A methionine sits partway along one helix of PhoU, a bacterial phosphate transport regulator, with acidic residues toward one end of that helix and two histidines nearby. That surface is the site for the nanobody discussed here.

Target sequence: MTKQIEFGITQAHADLIDEVRATLNMIAVMGMDGTSDHVAHLSKGDLITVLDKAQFRLKQVQDEMTPL

Starting nanobody: QVQLQESGGGSVQAGGSLRLSCVASGSLRGIAAMDWYRQAPGKQRELVAGIILFDVASYGDFVKGRFTISRDNAKNTVYLQMDSLKPEDTAVYYCAAVKEISSRGFATYWGHGTQVTVSS

Co-folded model of the target and the binder:
């Protein structure tokens, strides 16, 4: 069975998804093993801000997806 | 490969201000953080400030509100506004970029540094 492609996104949407994914990955990986001073200085409030804004922007991408 | 070029360093009297700039070029996809570090002679390199997605910023404890990190994504430039400078802020200031290079791997790229000298 072949995969069915049902939606398209813009390059700007793709770039945003990549930036969110890379940022979350950095926080998770470097936060767990303590390899980033920057991540170590992020407060709980900073992390909540990143998560809230990421959630909002990803929802915008979902709402703007174009049926193919 | 990320190239980073700092500018804006110099000499200033205590209580003065400087604004550092760092221009990033090269392969910029996957950059997750931009940071400023400093290193004084005989001391270890230490975090001054860092900025991530949505302009969320963090600062080293010694900053105590005196410095502000910001960026202009259109210019691929990160700034460090340094106010109320003290002699102990004298150091070489380095720009750094943390880039995802694989699903679990990150690399840090460093600029060449810019000297900040604060005289009493």
């Amino acid at each position: 069975m072949t995969k069915q492609i049902e939606f398209g996104i813009t390059q700007a949407h793709a770039d945003l998804i990549d930036e969110v994914r890379a940022t979350l990955n950095m926080i998770a990986v470097m936060g767990m093993d303590g390899t980033s001073d920057h991540v170590a200085h992020l407060s709980k409030g900073d992390l909540i801000t990143v998560l809230d804004k990421a959630q909002f922007r990803l929802k915008q991408v979902q709402d703007e997806m174009t049926p193919l | 490969q990320v190239q980073l070029q700092e500018s804006g360093g110099g000499s200033v009297q205590a209580g003065g201000s400087l604004r550092l700039s760092c221009v990033a070029s090269g392969s910029l996809r996957g950059i997750a953080a931009m940071d400023w570090y400093r290193q004084a002679p005989g001391k270890q390199r230490e975090l001054v400030a860092g900025i991530i997605l949505f302009d969320v910023a963090s600062y080293g404890d010694f900053v105590k509100g005196r410095f502000t990190i910001s960026r202009d994504n259109a210019k691929n430039t990160v700034y460090l506004q340094m106010d109320s400078l003290k002699p102990e802020d004298t150091a070489v200031y380095y720009c750094a970029a943390v880039k995802e290079i694989s699903s679990r791997g990150f690399a840090t790229y460093w600029g060449h540094g810019t000297q900040v000298t604060v005289s009493s």

All structures and binding changes here are computed, not measured. Numbering runs sequentially along each chain, with no antibody scheme.

At the start, the binder's CDR1 and CDR3 meet around target Met26, while CDR2 reaches across to the helix carrying target Val50 and Lys53. Each trial is compared with the reference, meaning the best design so far.

## Trial 1: position 51

Model output for p.Ile51Leu: impaired binding to the target. In CDR2, Ile51 only grazes target His38, and leucine makes no lasting contact. CDR1 picks up contacts with target Asp18 and Ala22, so the interface offers little explanation. Isoleucine's β-branched shape may support the base of the loop. The reference stays.

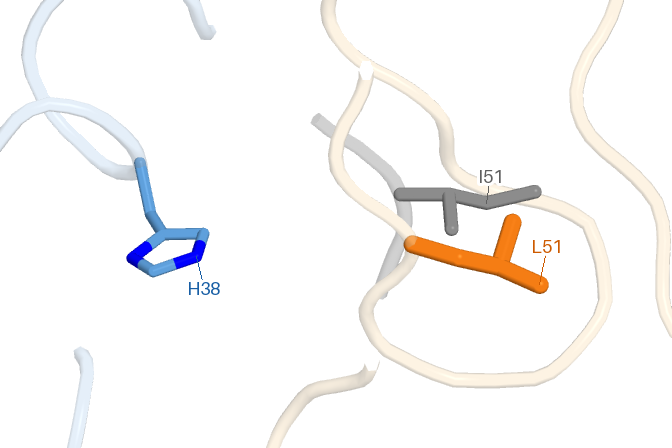
The p.Ile51Leu swap near target His38, with the old side chain gray, the new one orange and target residues blue. The close-ups each come from a single predicted structure, whose polar contacts are dashed; only those that persist from model to model count as bonds in the text.

## Trial 2: position 59

Binding-wise, the p.Tyr59Arg variant is predicted to be severely impaired. Tyr59, at the end of CDR2, just brushes target His41, and the variant cannot be placed reliably on the target. So small a contact hardly accounts for this; the ring may help the nanobody hold its own shape. Tyrosine stays.

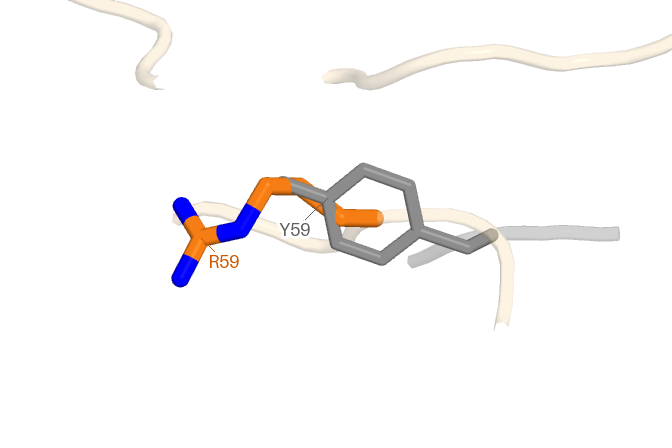
The p.Tyr59Arg swap, with no target residue close enough to draw.

## Trial 3: position 58

If the binder undergoes p.Ser58Tyr, its complex is expected to form about as readily. In CDR2, Ser58 hydrogen-bonds to target His38 and rests against His41. Tyrosine trades that bond for packing against target His38, His41 and Leu42, while binder Ile52 shifts from target His38 and Val50 toward Thr23. Gains and losses seem to cancel, and the reference keeps serine.

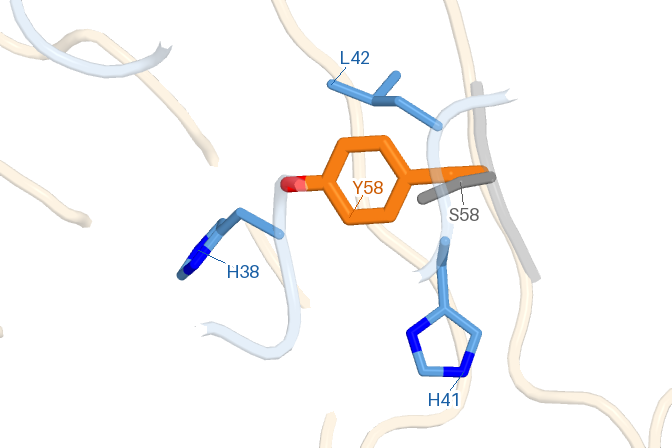
The p.Ser58Tyr swap with target His38, His41 and Leu42.

## Trial 4: position 54

For p.Phe54Arg, predicted binding moves downward. This CDR2 ring lies against target Lys53, Ala54 and Arg57. Arginine leaves that patch for a salt bridge with target Glu19, and binder Val56 loses target Asp46, although CDR1 gains some contacts. Lysine and arginine offer greasy stems to a ring, but their charged tips probably repel another cation. The swap is dropped.

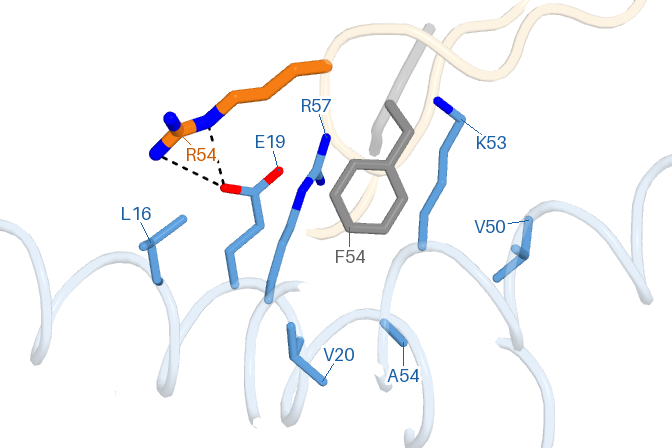
The p.Phe54Arg swap among target residues including Glu19, Lys53, Ala54 and Arg57.

## Trial 5: positions 51 and 58

Model output for p.Ile51Glu with p.Ser58Asp: greatly impaired binding. Both CDR2 positions start near target His38, which Ile51 skims and Ser58 hydrogen-bonds. With two carboxylates there, no dependable pose emerges. Charge at a possible support position could be costly, but the effects cannot be separated. Neither swap is kept.

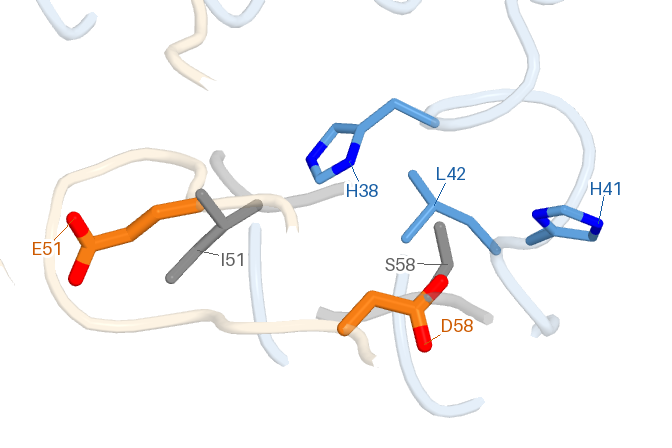
The p.Ile51Glu and p.Ser58Asp swaps with target His38, His41 and Leu42.

## Trial 6: position 33

Binding-wise, the p.Ala33Pro variant is computed to be much worse. Ala33 in CDR1 sits against target Met26, and with proline the binding geometry becomes uncertain. Proline adds bulk, restricts the backbone and removes an amide hydrogen, any of which might upset a close fit. Alanine stays.

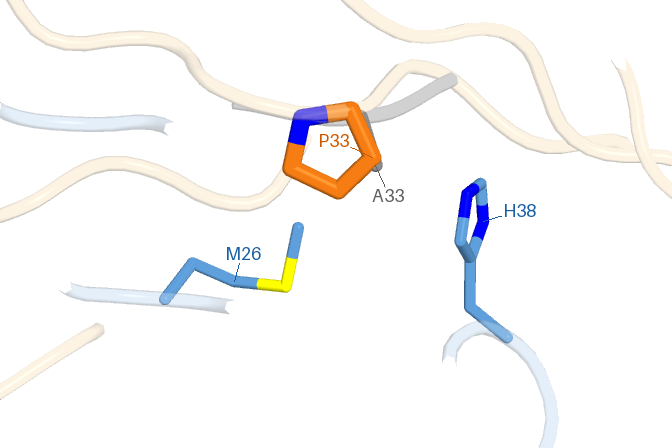
The p.Ala33Pro swap with target Met26 and His38.

## Trial 7: positions 29 and 56

If the binder undergoes p.Arg29Tyr and p.Val56Ala, its complex is predicted to form less readily. Arg29 in CDR1 forms salt bridges with target Asp15 and Asp18, and Val56 in CDR2 covers target Asp46 and Val50. The variant has no trustworthy pose. Losing the charge, the nonpolar bulk or both could be responsible, and the reference is unchanged.

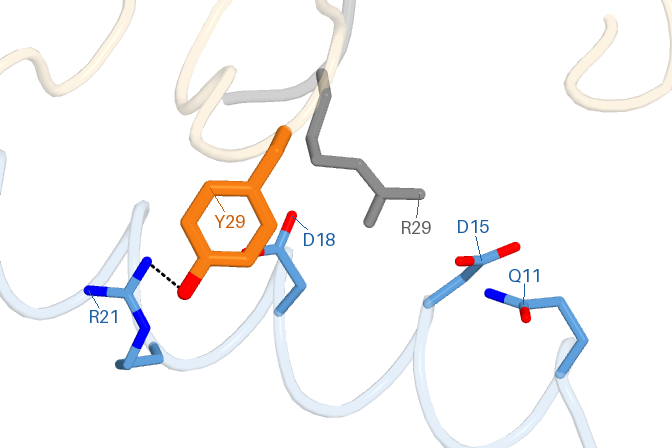
The p.Arg29Tyr swap with target Gln11, Asp15, Asp18 and Arg21.

## Trial 8: position 52

For p.Ile52Asp, the predicted direction of binding is upward. Ile52 in CDR2 contacts target His38, Leu42 and Val50, whereas aspartate touches only Thr23. Binder Phe54 now also reaches target Val20, Thr23 and Val50, while binder Arg29 loses both salt bridges and binder Leu53 loses target Val20.

Trading hydrophobic contacts for a charge usually looks unpromising. My reading is that the smaller residue lets the neighboring ring settle between the helices. This variant becomes the reference.

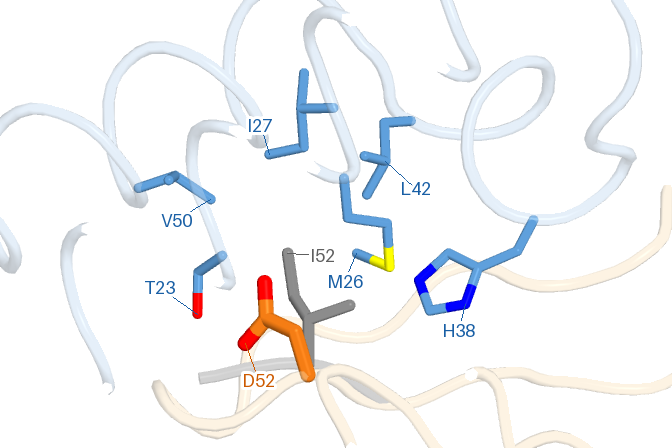
The p.Ile52Asp swap among target residues including Thr23, His38, Leu42 and Val50.

## Trial 9: positions 30 and 32

Model output for p.Gly30Arg with p.Ala32Thr: improved binding. In CDR1, Gly30 has no stable contact, but arginine forms a salt bridge with target Asp18, despite lying near the like charge of target Arg21. Threonine extends alanine's contact with target Met26 to Ala22 and Thr23. Binder Arg29 also recovers both salt bridges, and binder Glu100 meets target Ala22.

Charge pairing and fuller packing are both plausible contributors, and neither is isolated. Both swaps enter the reference.

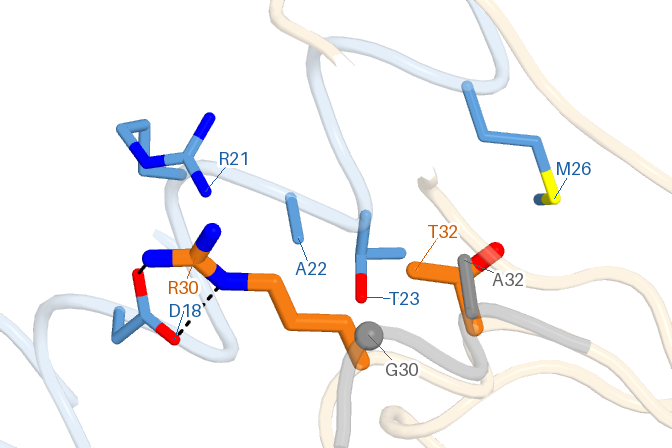
The p.Gly30Arg and p.Ala32Thr swaps with target Asp18, Arg21, Ala22, Thr23 and Met26.

## Trial 10: position 54

Binding-wise, the p.Phe54Glu variant is predicted to be drastically impaired. Phe54 now lies against target Val20, Thr23, Val50, Lys53, Ala54 and Arg57, with a backbone hydrogen bond to Lys53. Glutamate yields no credible pose, even with basic residues nearby. Since arginine also fared worse, this pocket appears to favor nonpolar surface over either charge. Phenylalanine stays.

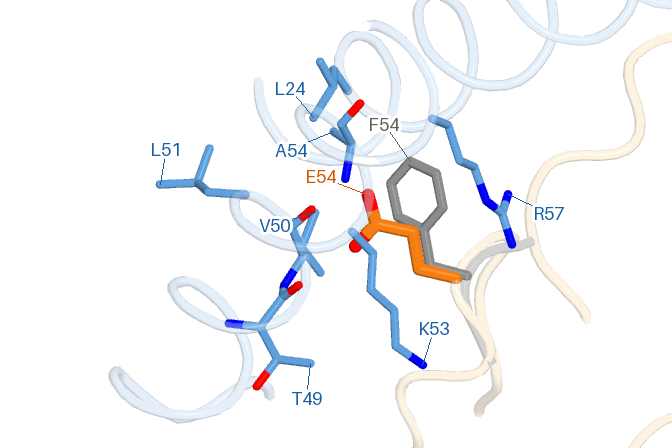
The p.Phe54Glu variant laid onto the reference pose, near target residues including Val50, Lys53, Ala54 and Arg57.

## Trial 11: position 98

If the binder undergoes p.Val98Ile, its complex is expected to form just about as readily. Either CDR3 side chain rests on target Met26 and Met30. Flexible methionines can probably accommodate the extra carbon without gaining much from it. The reference keeps valine.

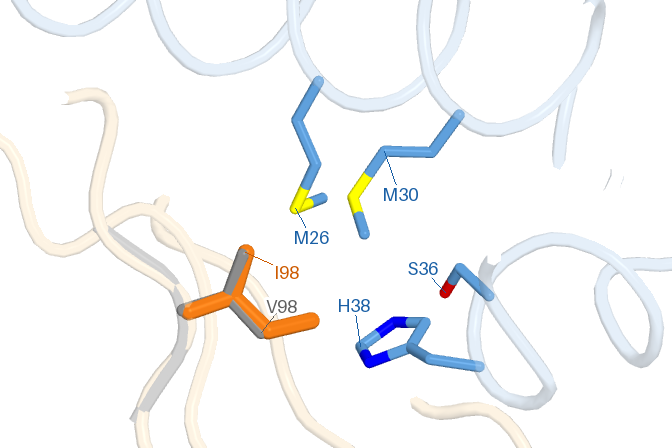
The p.Val98Ile swap with target Met26, Met30, Ser36 and His38.

## Trial 12: positions 54 and 106

For p.Phe54Met with p.Phe106Tyr, computed binding goes down. Methionine keeps most of the CDR2 ring's contacts but loses target Val50. In CDR3, Phe106 covers target Asn25, Met26, Val29 and Met30. Tyrosine still packs against the last three, and hydrogen-bonds to target Asn25 and the backbone of Ala22 and Met26.

Meanwhile, binder Thr32, Val98 and Glu100 lose target Thr23, Met26 and Ala22, respectively. The new bonds may not repay the looser packing, though neither swap can be singled out. Both are dropped.

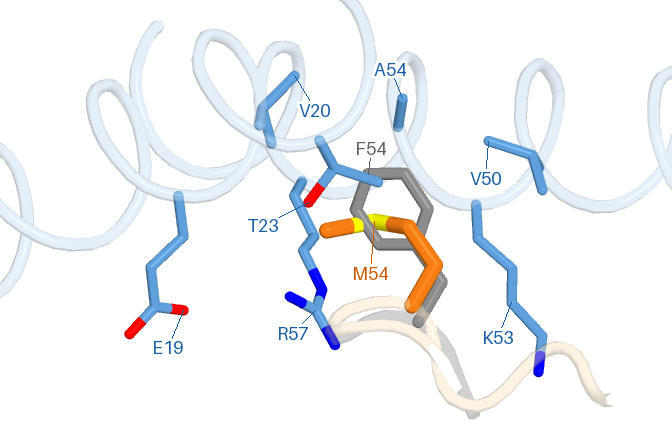
The p.Phe54Met swap among target residues including Val20, Thr23, Val50 and Lys53.

## Trial 13: position 33

Model output for p.Ala33Thr: weaker binding. Threonine keeps alanine's contact with target Met26 and adds His38, but binder Asp35 loses its hold on that histidine. Binder Asp52 turns from target Thr23 to His38, and binder Tyr37 hydrogen-bonds to target Asp37. Taken with proline, this suggests that CDR1 has little spare room here. Alanine stays.

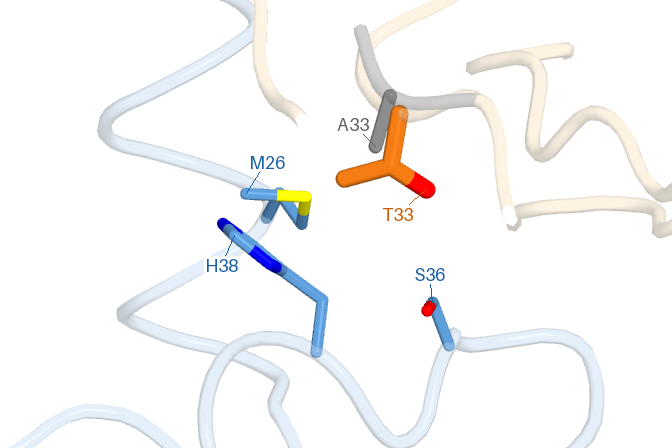
The p.Ala33Thr swap with target Met26, Ser36 and His38.

## Trial 14: position 55

Binding-wise, the p.Asp55Tyr variant is modelled as impaired. Asp55 in CDR2 is only marginally in contact with target Lys53, and tyrosine finds no regular partner. Direct contacts explain little, but aspartate may suit the loop's turn or the nearby positive charge. The swap is dropped.

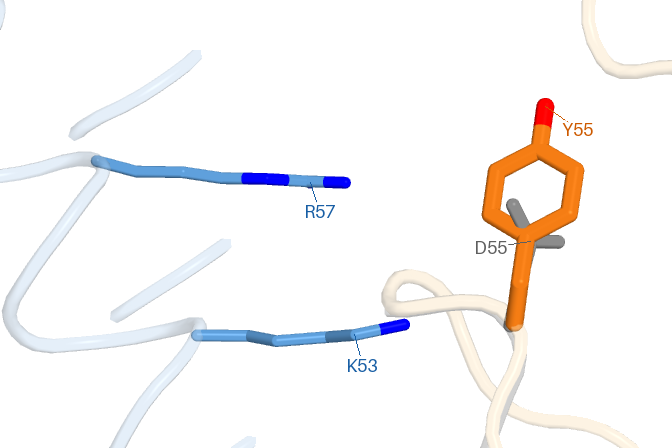
The p.Asp55Tyr swap with target Lys53 and Arg57.

## Trial 15: position 35

If the binder undergoes p.Asp35Ser, its complex is predicted to form less easily. Asp35, at the end of CDR1, both hydrogen-bonds to target His38 and lies against it, while serine scarcely reaches it. As in trial 13, binder Asp52 leaves target Thr23 for His38, and binder Tyr37 bonds to target Asp37. These substitute bonds apparently do not compensate, so aspartate stays.

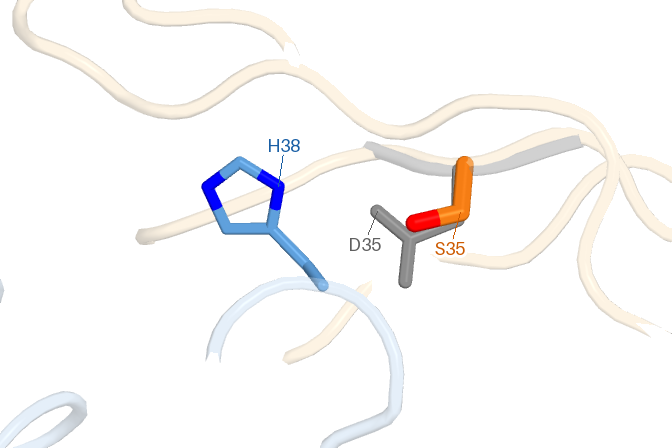
The p.Asp35Ser swap with target His38.

## Trial 16: position 53

For p.Leu53Phe, predicted binding moves upward. In CDR2, leucine touches target Glu19 and makes a backbone hydrogen bond with target Arg57. Phenylalanine gives up that bond and spreads over target Leu16, Glu19 and Thr23. Binder Arg30 adds packing against target Asp18 and a backbone bond with Glu19.

Binder Arg29, Tyr37 and Phe54 lose target Asp15, Asp37 and Arg57, respectively, but broader coverage of the helix seems to outweigh this. The variant becomes the reference.

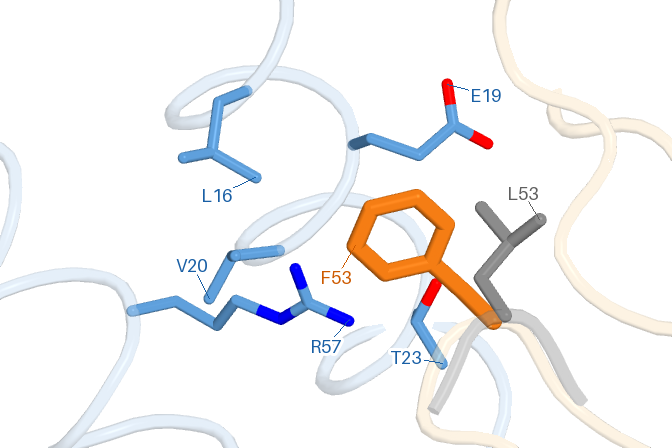
The p.Leu53Phe swap with target Leu16, Glu19, Val20, Thr23 and Arg57.

## Trial 17: position 51

Model output for p.Ile51Asp: reduced binding. Old and new side chains alike only skim target His38, so contacts do not explain the drop. Every replacement tried here accompanies a decline, which fits a structural role for isoleucine within CDR2. It stays.

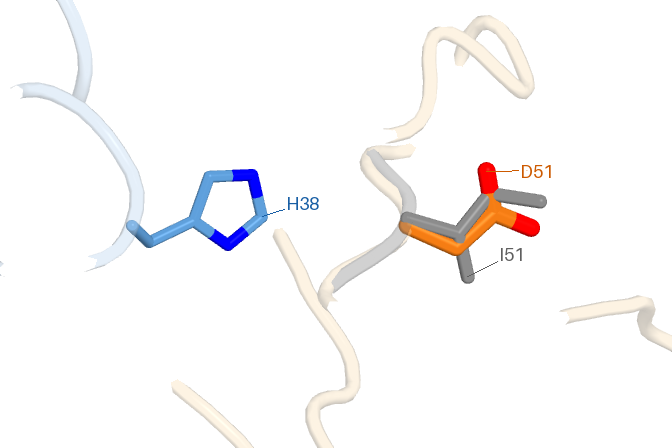
The p.Ile51Asp swap with target His38.

## Trial 18: position 102

Binding-wise, the p.Ser102Arg variant is predicted to be worse. Both CDR3 residues make only glancing contact with target Asn25. Elsewhere, binder Ser58 gains a hydrogen bond to target His38, but binder Asp35 loses that histidine and binder Val98 loses target Met26. The cost may be indirect, through a shifted pose. Serine stays.

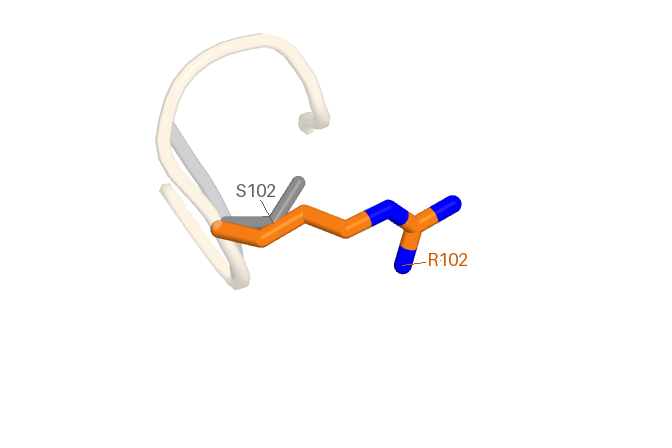
The p.Ser102Arg swap, with no target residue near enough to show.

## Trial 19: positions 35 and 55

If the binder undergoes p.Asp35Gln and p.Asp55Tyr, its complex is expected to form far less readily. Glutamine loses the CDR1 aspartate's hold on target His38, and tyrosine in CDR2, like the aspartate before it, hardly reaches target Lys53. Tyrosine alone cost less on an earlier reference, which suggests that glutamine adds to the penalty, though it is never tested alone. Neither swap is kept.

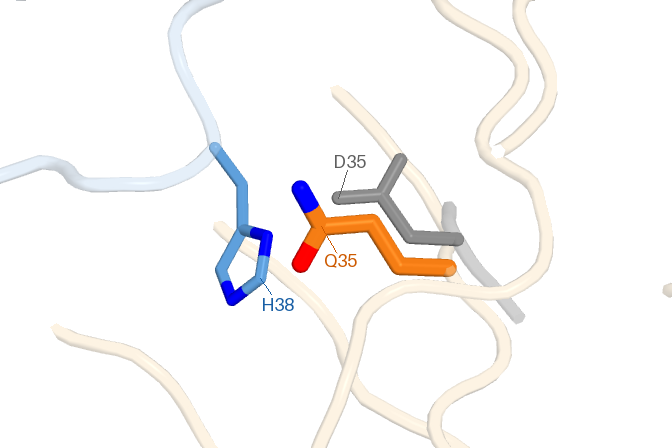
The p.Asp35Gln swap with target His38.

## The resulting design

The best design overall is the reference from trial 16, carrying p.Gly30Arg, p.Ala32Thr, p.Ile52Asp and p.Leu53Phe. Its modelled interface is confident, and its predicted binding is far better than at the start.

Final nanobody: QVQLQESGGGSVQAGGSLRLSCVASGSLRRITAMDWYRQAPGKQRELVAGIDFFDVASYGDFVKGRFTISRDNAKNTVYLQMDSLKPEDTAVYYCAAVKEISSRGFATYWGHGTQVTVSS

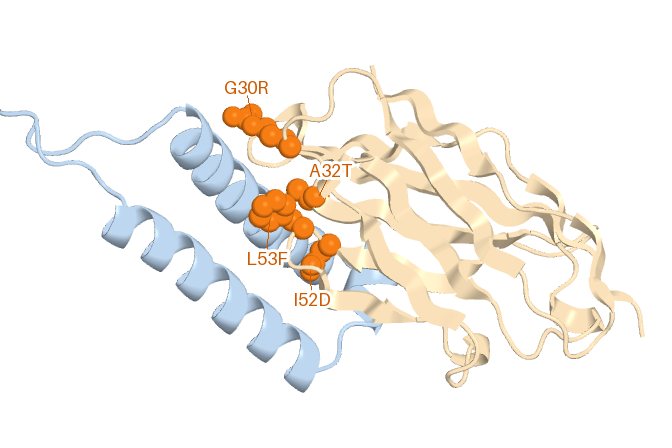
The final complex, with the target pale blue, the binder pale orange and side chains that differ from the start as orange spheres.

## What this target wants

The predictions favor close packing around target Met26, supplied by binder Thr32, a small Ala33, Val98 and aromatic Phe106. Isoleucine serves about as well at binder position 98. In CDR2 they favor two rings, Phe53 across target Leu16, Glu19 and Thr23, and Phe54 between target Val20 and Val50, with the short Asp52 beside them and Val56 against the Val50 helix.

Around this core, the favored design pairs binder Arg29 and Arg30 with target Asp18, binder Glu100 with target Arg21, and binder Asp35 with target His38. Of these, Asp35 has the most direct support from a single swap.

The predictions argue against charge at binder position 54, anything bulkier than alanine at 33, and giving up aspartate at 35. They also favor leaving binder Ile51, Asp55, Tyr59 and Ser102 in place, even though these make so little contact with the target.